# Tuning a nanobody against a Cro/CI family regulator

The target is a Cro/CI family transcriptional regulator from Comamonadaceae.

Target sequence: MKPSALLAYFGSQAAIARTLGCSQPSVNEWFEKDSVPEGRQYQAQLATNGELVADRPADRAAALGLSPGGAAHCLSPSVSEGAHA

Starting nanobody binder, numbered sequentially along its chain: EVKLVESGGGLVQPGGSLRLSCAASGSTETPNRMGWYRQTPGKQRDLVADILKFGFPDYGDSVKGRFTISRDNTKNTVYLQMNSLKPEDTAVYYCYGYFYGFRNYWGQGTQVTVSS

Predicted structure:
């Protein structure tokens, strides 16, 4: 998300700072750069129950000019049919 | 038109308890943030407590551990449980509501007096 989305959701830079546990000068720097640090984006996503969504790693990599390449998915292939819990 | 209506203020002895309530009416939208500020004569309003739509309470330092904020989104109502009250808690308590997109509302205030 962008700093403007935080501002509209939380109402003020002071409210953003209180909610995320950071200084208001730090929040102001995000508005100057038009960028929210990755960790702070995840904090905001949690605080808003997903009504604000952090930028995806692929979208961040694409924005930096990096290849979105090579997801080595070490996922277990067992989506068990009929499995409970 | 959104209105905030406070209730539950009054006179209580030191060490006593009160429970404040504030209901937002005039909208079906759930406020993103609701809470309480307090003011003594000649001073600015200070944050007592607030809470986001889905939780995450925050408290002023002087009330941590004594006050508990909660909300019921089905009633657009915020509650403040005030325990172990001290004379220093004497103030007018204002309900506050923030709706998405910079729509801010204040209640008319309710007096809380802690005195023997």
């Amino acid at each position: 998300m962008k700093p403007s989305a935080l501002l509209a959701y939380f109402g003020s830079q002071a409210a953003i700072a209180r909610t995320l546990g950071c200084s208001q000068p730090s929040v102001n720097e995000w508005f100057e750069k038009d960028s929210v640090p990755e960790g702070r984006q995840y904090q905001a996503q949690l605080a808003t129950n997903g009504e604000l969504v952090a930028d995806r790693p692929a979208d961040r990599a694409a924005a930096l000019g990096l290849s979105p390449g090579g997801a080595a998915h070490c996922l277990s292939p067992s989506v068990s049919e009929g499995a409970h819990a | 038109e959104v209105k905030l209506v406070e209730s539950g203020g009054g006179l209580v002895q030191p060490g006593g308890s009160l429970r404040l309530s504030c209901a937002a009416s005039g909208s079906t939208e759930t406020p993103n943030r609701m809470g309480w500020y307090r003011q003594t004569p000649g001073k600015q309003r200070d944050l007592v407590a607030d809470i986001l739509k889905f939780g995450f309470p925050d408290y002023g330092d002087s009330v941590k551990g004594r006050f508990t904020i909660s909300r019921d989104n089905t009633k657009n109502t915020v509650y403040l449980q005030m325990n172990s009250l001290k004379p220093e808690d004497t103030a007018v308590y204002y309900c506050y509501g923030y709706f998405y997109g910079f729509r801010n509302y204040w209640g008319q205030g309710t007096q809380v007096t802690v005195s023997s």

All structures and outcomes here are computed predictions, not laboratory measurements.

## Variant 1

Q: What happens when the binder's Leu52 goes to Arg and Phe102 to Tyr?

A: Predicted affinity falls sharply, so the starting design remains the running best. Leu52 lies against target Phe10 and Ala47, and Phe102 against target Leu7, Ala8 and Gly11. Added polarity may suit these greasy surfaces poorly, but the variant has no reliable modelled placement, and either swap could be responsible.

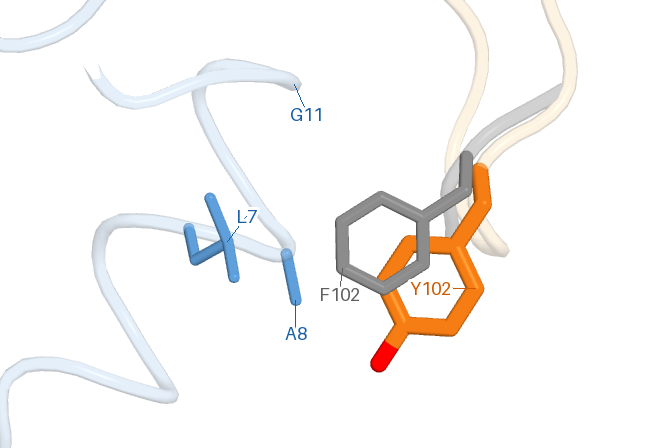
Phe102 to Tyr overlaid on the earlier pose, with the old side chain gray, the new one orange, and target Leu7, Ala8 and Gly11 blue. Only one of the repeated predictions is pictured each time, with dashes for its possible hydrogen bonds; the text follows the consensus of the predictions, so the two can differ.

## Variant 2

Q: How does the binder fare with Asp50 to Val, Lys53 to Tyr and Tyr98 to Phe?

A: The set is predicted to be very harmful. It removes the salt bridges from Asp50 to target Arg18 and from Lys53 to target Glu51, along with Tyr98's hydrogen bond to the target's Ala8 backbone. No convincing complex emerges.

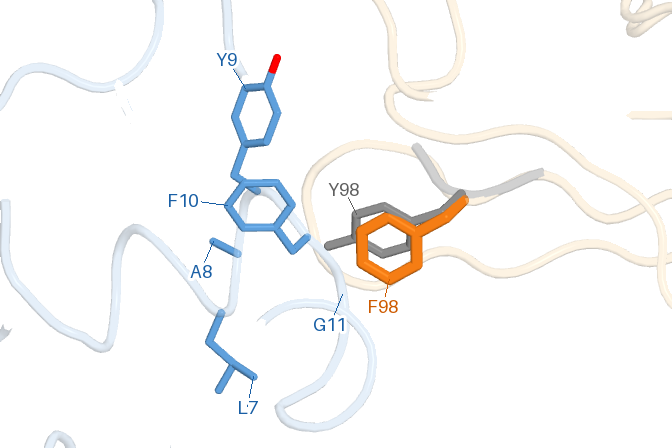
Tyr98 to Phe overlaid on the earlier pose, beside target Leu7 through Gly11.

## Variant 3

Q: What about the binder swaps Asn32 to Met, Arg33 to Val and Leu52 to Met?

A: Predicted affinity drops steeply, and the docking becomes uncertain. Asn32 hydrogen-bonds to the target's Tyr9 backbone and Arg33 to target Thr19. Nonpolar side chains cannot replace those bonds, though their effect is not separated from that of Met52.

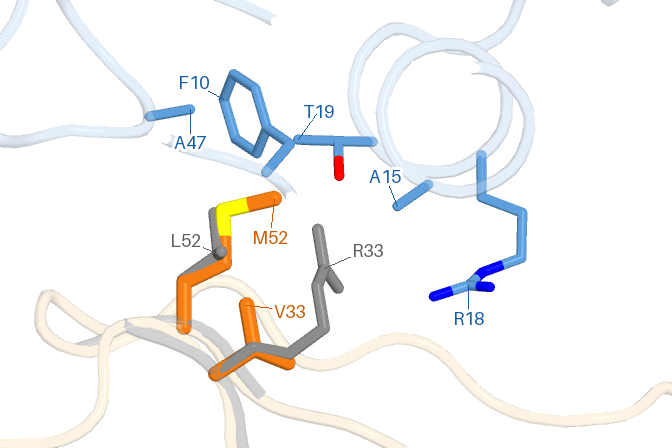
Leu52 to Met and Arg33 to Val on the earlier pose, near target Phe10, Arg18 and Thr19.

## Variant 4

Q: What does the binder's Tyr98 to Asp do alone?

A: It is predicted to be severely harmful, leaving no trustworthy placement. Tyr98 lies along target Ala8 through Gly11 while bonding to the backbone. Aspartate is probably too short and too costly to bury there.

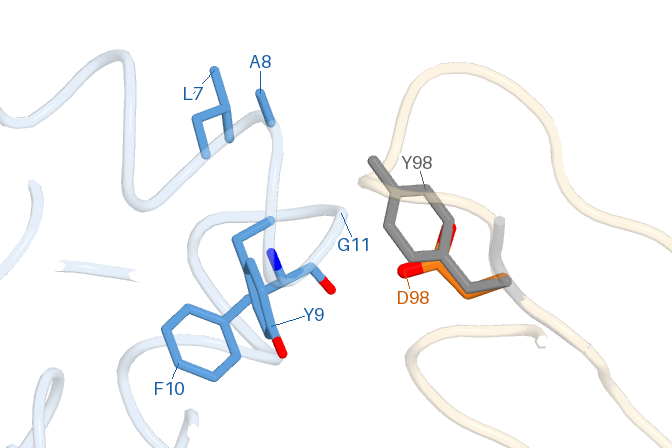
Tyr98 to Asp on the earlier pose, beside target Leu7 through Gly11.

## Variant 5

Q: What if the binder takes Lys53 to His, Tyr98 to Val and Tyr100 to Leu?

A: A large fall in predicted affinity follows, with the binding mode unresolved. The swaps remove a dependable positive charge opposite target Glu51 and aromatic cover over target Ala8 and Tyr9. Any of these losses could matter.

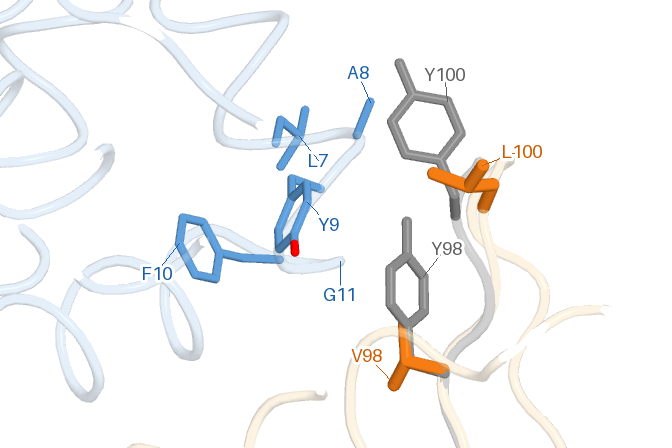
Tyr98 to Val and Tyr100 to Leu on the earlier pose, near target Ala8 and Tyr9.

## Variant 6

Q: What comes of Thr30 to Ile, in the binder's CDR1 loop?

A: Predicted affinity rises, and Ile30 is carried forward in the new running best. Neither side chain touches the target consistently, so the contacts do not explain the gain.

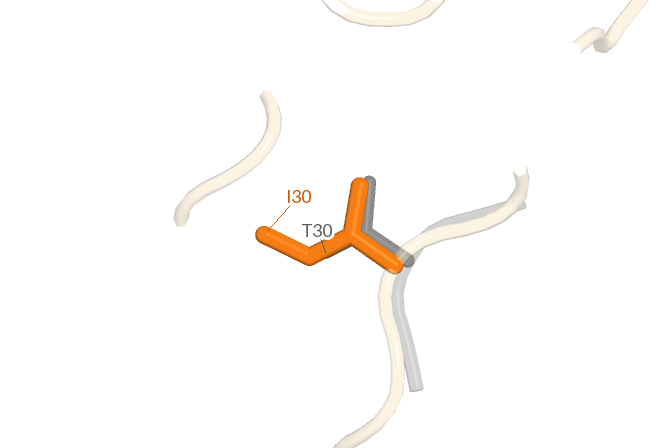
Thr30 to Ile, with no target residue close enough to draw.

## Variant 7

Q: How does the binder respond to Tyr98 to Phe alone?

A: The swap is predicted to be harmful. The ring still meets target Ala8, Phe10 and Gly11, but loses the hydrogen bond to the target's Ala8 backbone and the contact with target Tyr9. Binder Leu52 picks up target Thr19 without making up the difference. The hydroxyl therefore appears to matter.

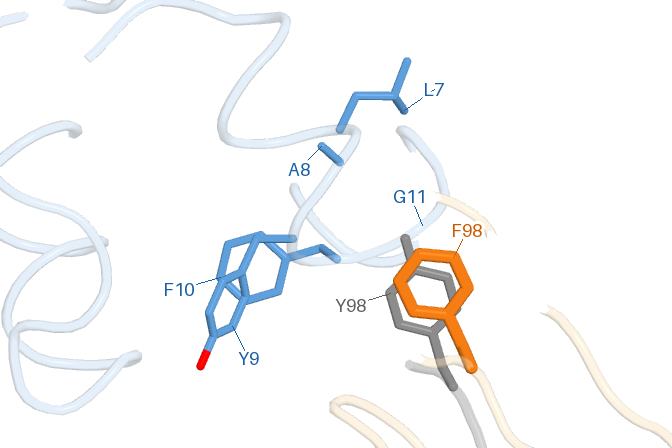
Tyr98 to Phe beside target Leu7 through Gly11.

## Variant 8

Q: What follows from the binder's Asp50 to Glu with Phe102 to Val?

A: Predicted affinity falls a long way, and no clear docking remains. Glutamate keeps the negative charge facing target Arg18, while valine offers less surface to target Leu7, Ala8 and Gly11. Losing the ring is a plausible cause, but it is not isolated.

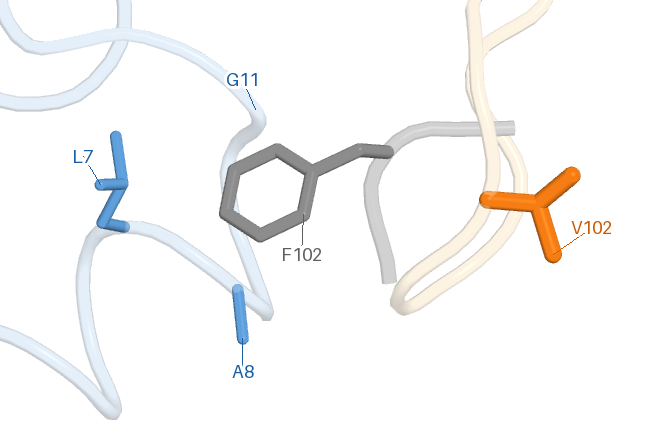
Phe102 to Val near target Leu7, Ala8 and Gly11.

## Variant 9

Q: And if the binder's only swap is Phe102 to Gly?

A: Predicted affinity falls. Glycine only grazes target Ala8, where the ring also covers target Leu7 and Gly11, suggesting that this packing is useful. Elsewhere, binder Asp58 no longer rests against target Arg18 as closely.

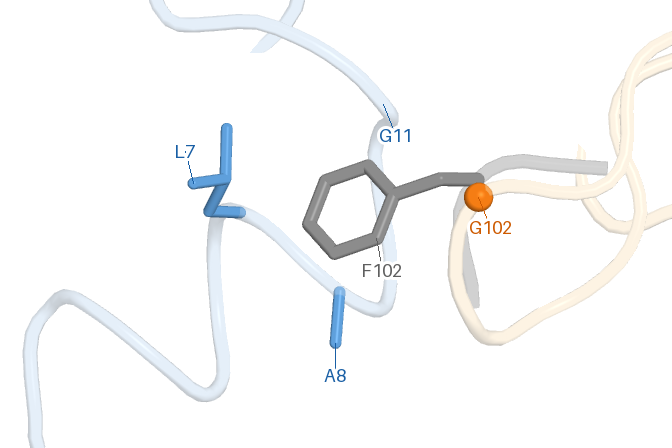
Phe102 to Gly near target Leu7, Ala8 and Gly11.

## Variant 10

Q: What do Arg33 to Tyr and Asp50 to Tyr do for the binder?

A: Together they are predicted to be very harmful, with no dependable complex. Replacing Arg33 removes a like charge near target Arg18, but also its hydrogen bond to target Thr19. The Asp50 salt bridge goes too, and the rings may crowd the site.

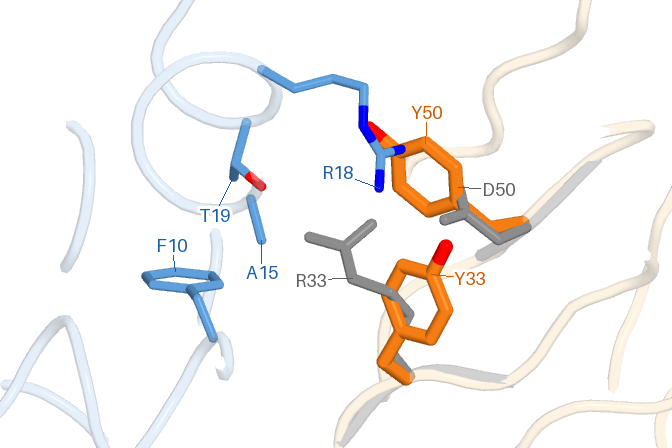
Arg33 to Tyr and Asp50 to Tyr on the earlier pose, near target Arg18 and Thr19.

## Variant 11

Q: What is the effect of the binder's Lys53 to Ile?

A: Predicted affinity plunges, and the binder cannot be placed reliably. Lysine lies against target Glu51 and pairs with its charge. Isoleucine is shorter and neutral, which points to the importance of that salt bridge.

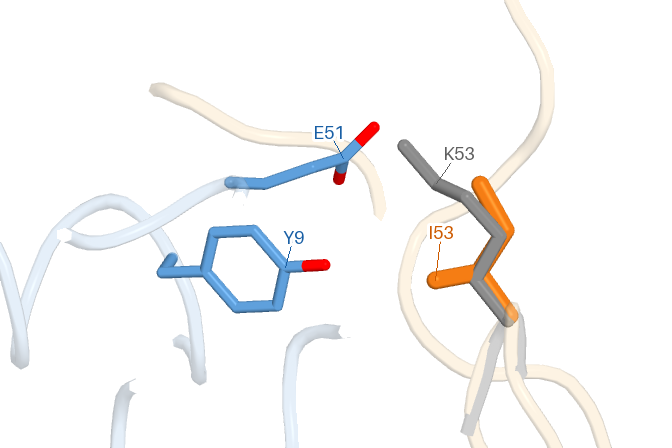
Lys53 to Ile on the earlier pose, near target Tyr9 and Glu51.

## Variant 12

Q: How about Leu52 to Asp in the binder?

A: This is predicted to be highly harmful, leaving the docking in doubt. In the running best, leucine sits against target Phe10. A carboxylate there would probably shed water without finding a partner for its charge.

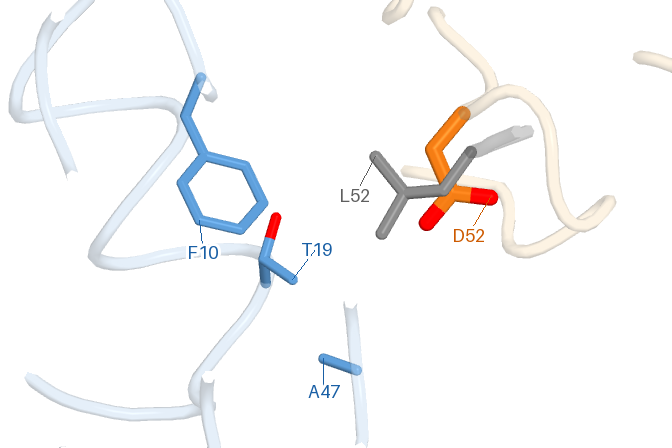
Leu52 to Asp near target Phe10, Thr19 and Ala47.

## Variant 13

Q: What happens when the binder combines Asp50 to Glu, Leu52 to Met and Phe54 to Tyr?

A: The combination is predicted to be helpful and becomes the running best. Glu50 keeps the salt bridge to target Arg18, and Met52 touches target Ala15 as well as Phe10. Tyr54 retains the packing against target Thr48, Asn49 and Glu51, adding a hydrogen bond to the last. Binder Arg33 gains contact with target Ala15, while binder Phe102 loses target Gly11. Each swap preserves its chemistry with more reach, but none can be credited alone.

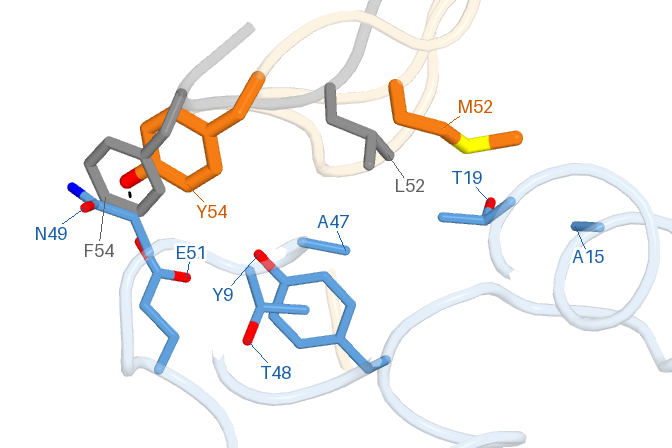
Phe54 to Tyr and Leu52 to Met near target Ala15, Thr48, Asn49 and Glu51.

## Variant 14

Q: Where do Glu50 to Asp, Asp58 to Met and Asn104 to Asp leave the binder?

A: Predicted affinity falls far below the running best, with no settled placement. Of the binder acids pairing with target Arg18, one is shortened and the other removed, which may leave that arginine poorly held. Asn104 has no regular target contact, but a new charge there could also contribute.

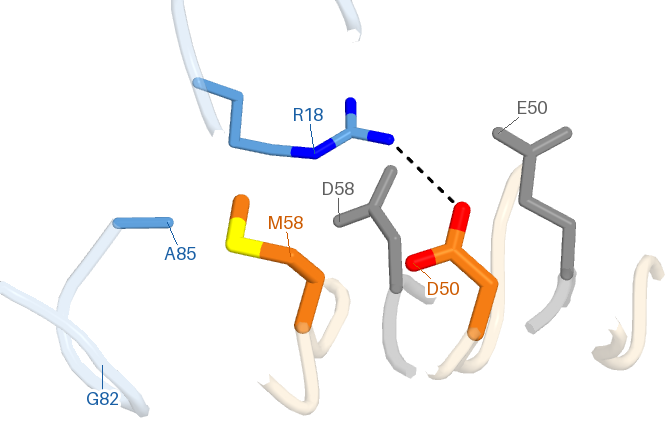
Asp58 to Met and Glu50 to Asp with target Arg18, Gly82 and Ala85.

## Variant 15

Q: What of the binder swaps Asn32 to Lys, Glu50 to Leu and Tyr100 to Asp?

A: They are predicted to be strongly harmful, and no credible complex forms. Leucine cannot pair with target Arg18, and charges replace neutral side chains that rest on target Ala8 and Tyr9. The individual costs cannot be separated.

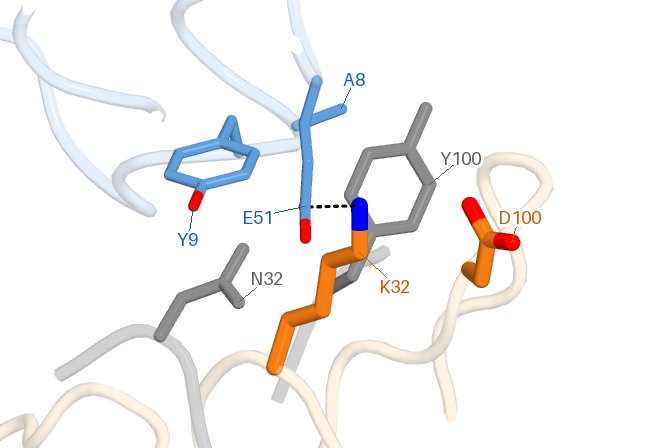
Asn32 to Lys and Tyr100 to Asp near target Ala8, Tyr9 and Glu51.

## Variant 16

Q: What does Tyr54 to Pro do in the binder's CDR2 loop?

A: Predicted affinity falls sharply. Proline still touches target Thr48 and Asn49, but both the packing and the hydrogen bond with target Glu51 disappear. Its constrained backbone may also distort the loop.

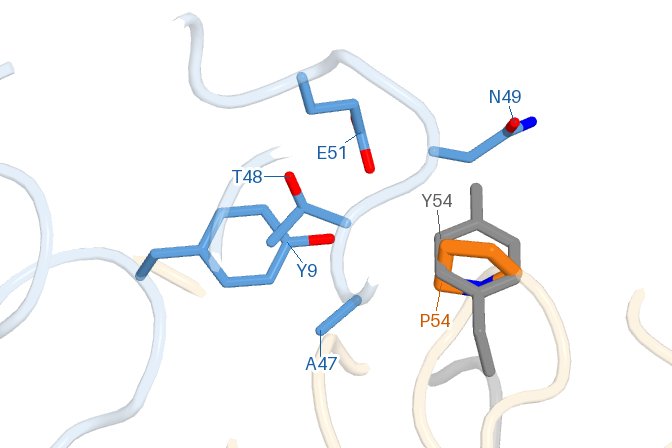
Tyr54 to Pro near target Thr48, Asn49 and Glu51.

## Variant 17

Q: How does the binder fare with Met52 to Leu and Asp58 to Met?

A: Predicted affinity rises, and both swaps enter the running best. Leu52 stays on target Phe10 and trades target Ala15 for Ala47. Met58 gives up a salt bridge but lies along target Arg18 and Thr19. Binder Leu47 also meets target Arg18, while binder Tyr54 loses target Thr48.

Met58 also appears in variant 14, alongside Asp50. Perhaps the longer Glu50 holds the arginine well enough to free position 58 for packing, although those variants also differ at positions 52 and 104.

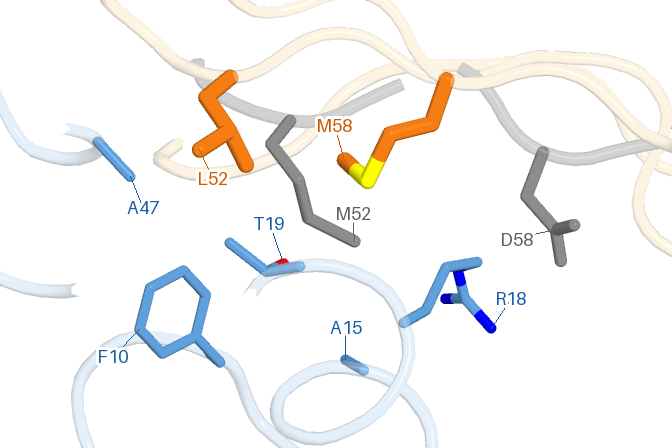
Met52 to Leu and Asp58 to Met near target Phe10, Arg18, Thr19 and Ala47.

## Variant 18

Q: What results from the binder's Phe56 to Ile with Tyr98 to Glu?

A: The pair is predicted to be very harmful, and the binding mode becomes unclear. One swap takes a ring off target Thr19 and Ala47. The other puts an acid beside target Ala8 through Gly11, echoing variant 4, though both may contribute.

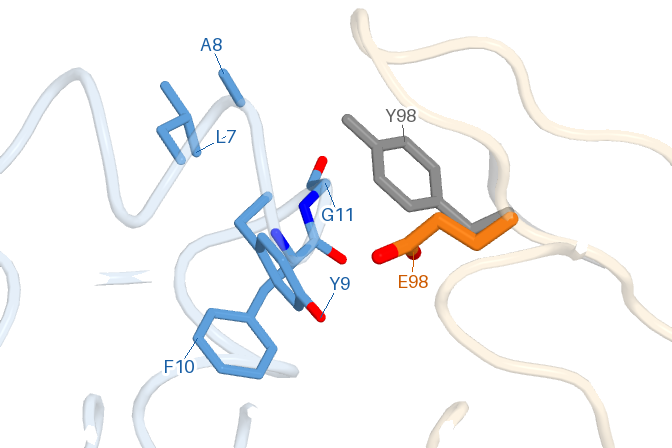
Tyr98 to Glu on the earlier pose, beside target Leu7 through Gly11.

## Variant 19

Q: What does the binder's Tyr98 to Phe do in the current running best?

A: Predicted affinity falls. The ring keeps target Tyr9, Phe10 and Gly11 but loses both its packing and its hydrogen bond with target Ala8. As in variant 7, the hydroxyl seems to help anchor it.

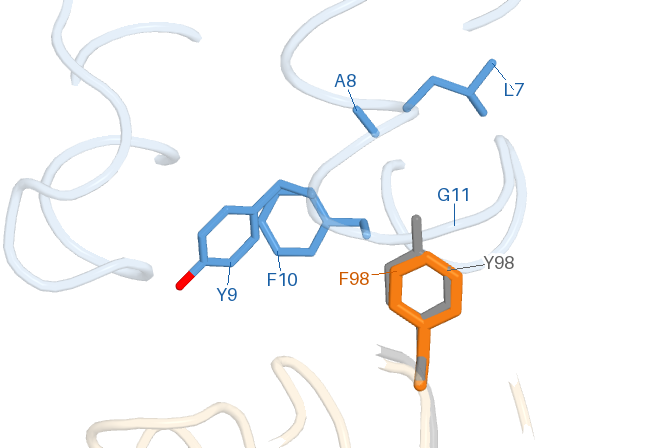
Tyr98 to Phe beside target Leu7 through Gly11.

## What the target wants

The overall best is variant 17, with predicted affinity far above the start. It carries Thr30 to Ile, Asp50 to Glu, Phe54 to Tyr and Asp58 to Met.

Final sequence: EVKLVESGGGLVQPGGSLRLSCAASGSTEIPNRMGWYRQTPGKQRDLVAEILKYGFPMYGDSVKGRFTISRDNTKNTVYLQMNSLKPEDTAVYYCYGYFYGFRNYWGQGTQVTVSS

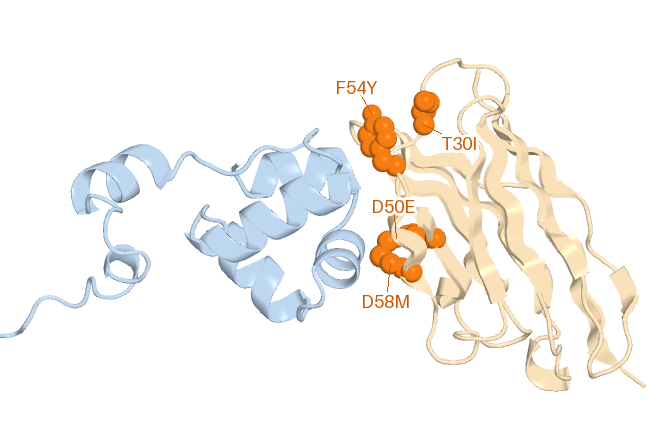
The final complex, with the target pale blue, the binder pale orange and side chains that differ from the start as orange spheres.

Along target Leu7 through Gly11, the predictions favor aromatic packing combined with hydrogen bonds to the backbone. Binder Tyr98 supplies both, and Phe102 adds a useful ring. Binder Asn32, Tyr100 and Gly101 also engage this stretch, though none is tested alone.

Around target Arg18, they favor an acid at binder position 50, with Glu50 flanked by nonpolar Leu47 and Met58 in the best design. At target Glu51, they favor a positive binder Lys53 beside an aromatic position 54, where tyrosine can add a hydrogen bond. Target Phe10 suits leucine or methionine at binder position 52, with binder Phe56 covering target Thr19 and Ala47 nearby. Binder Ile30 is favored for reasons the contacts leave open.

The predictions argue against putting charge at binder positions 52 or 98, removing the Tyr98 hydroxyl or the Phe102 ring, neutralizing Lys53, or placing proline at 54. Every variant lacking the acid at 50 also fares badly, though always alongside other swaps.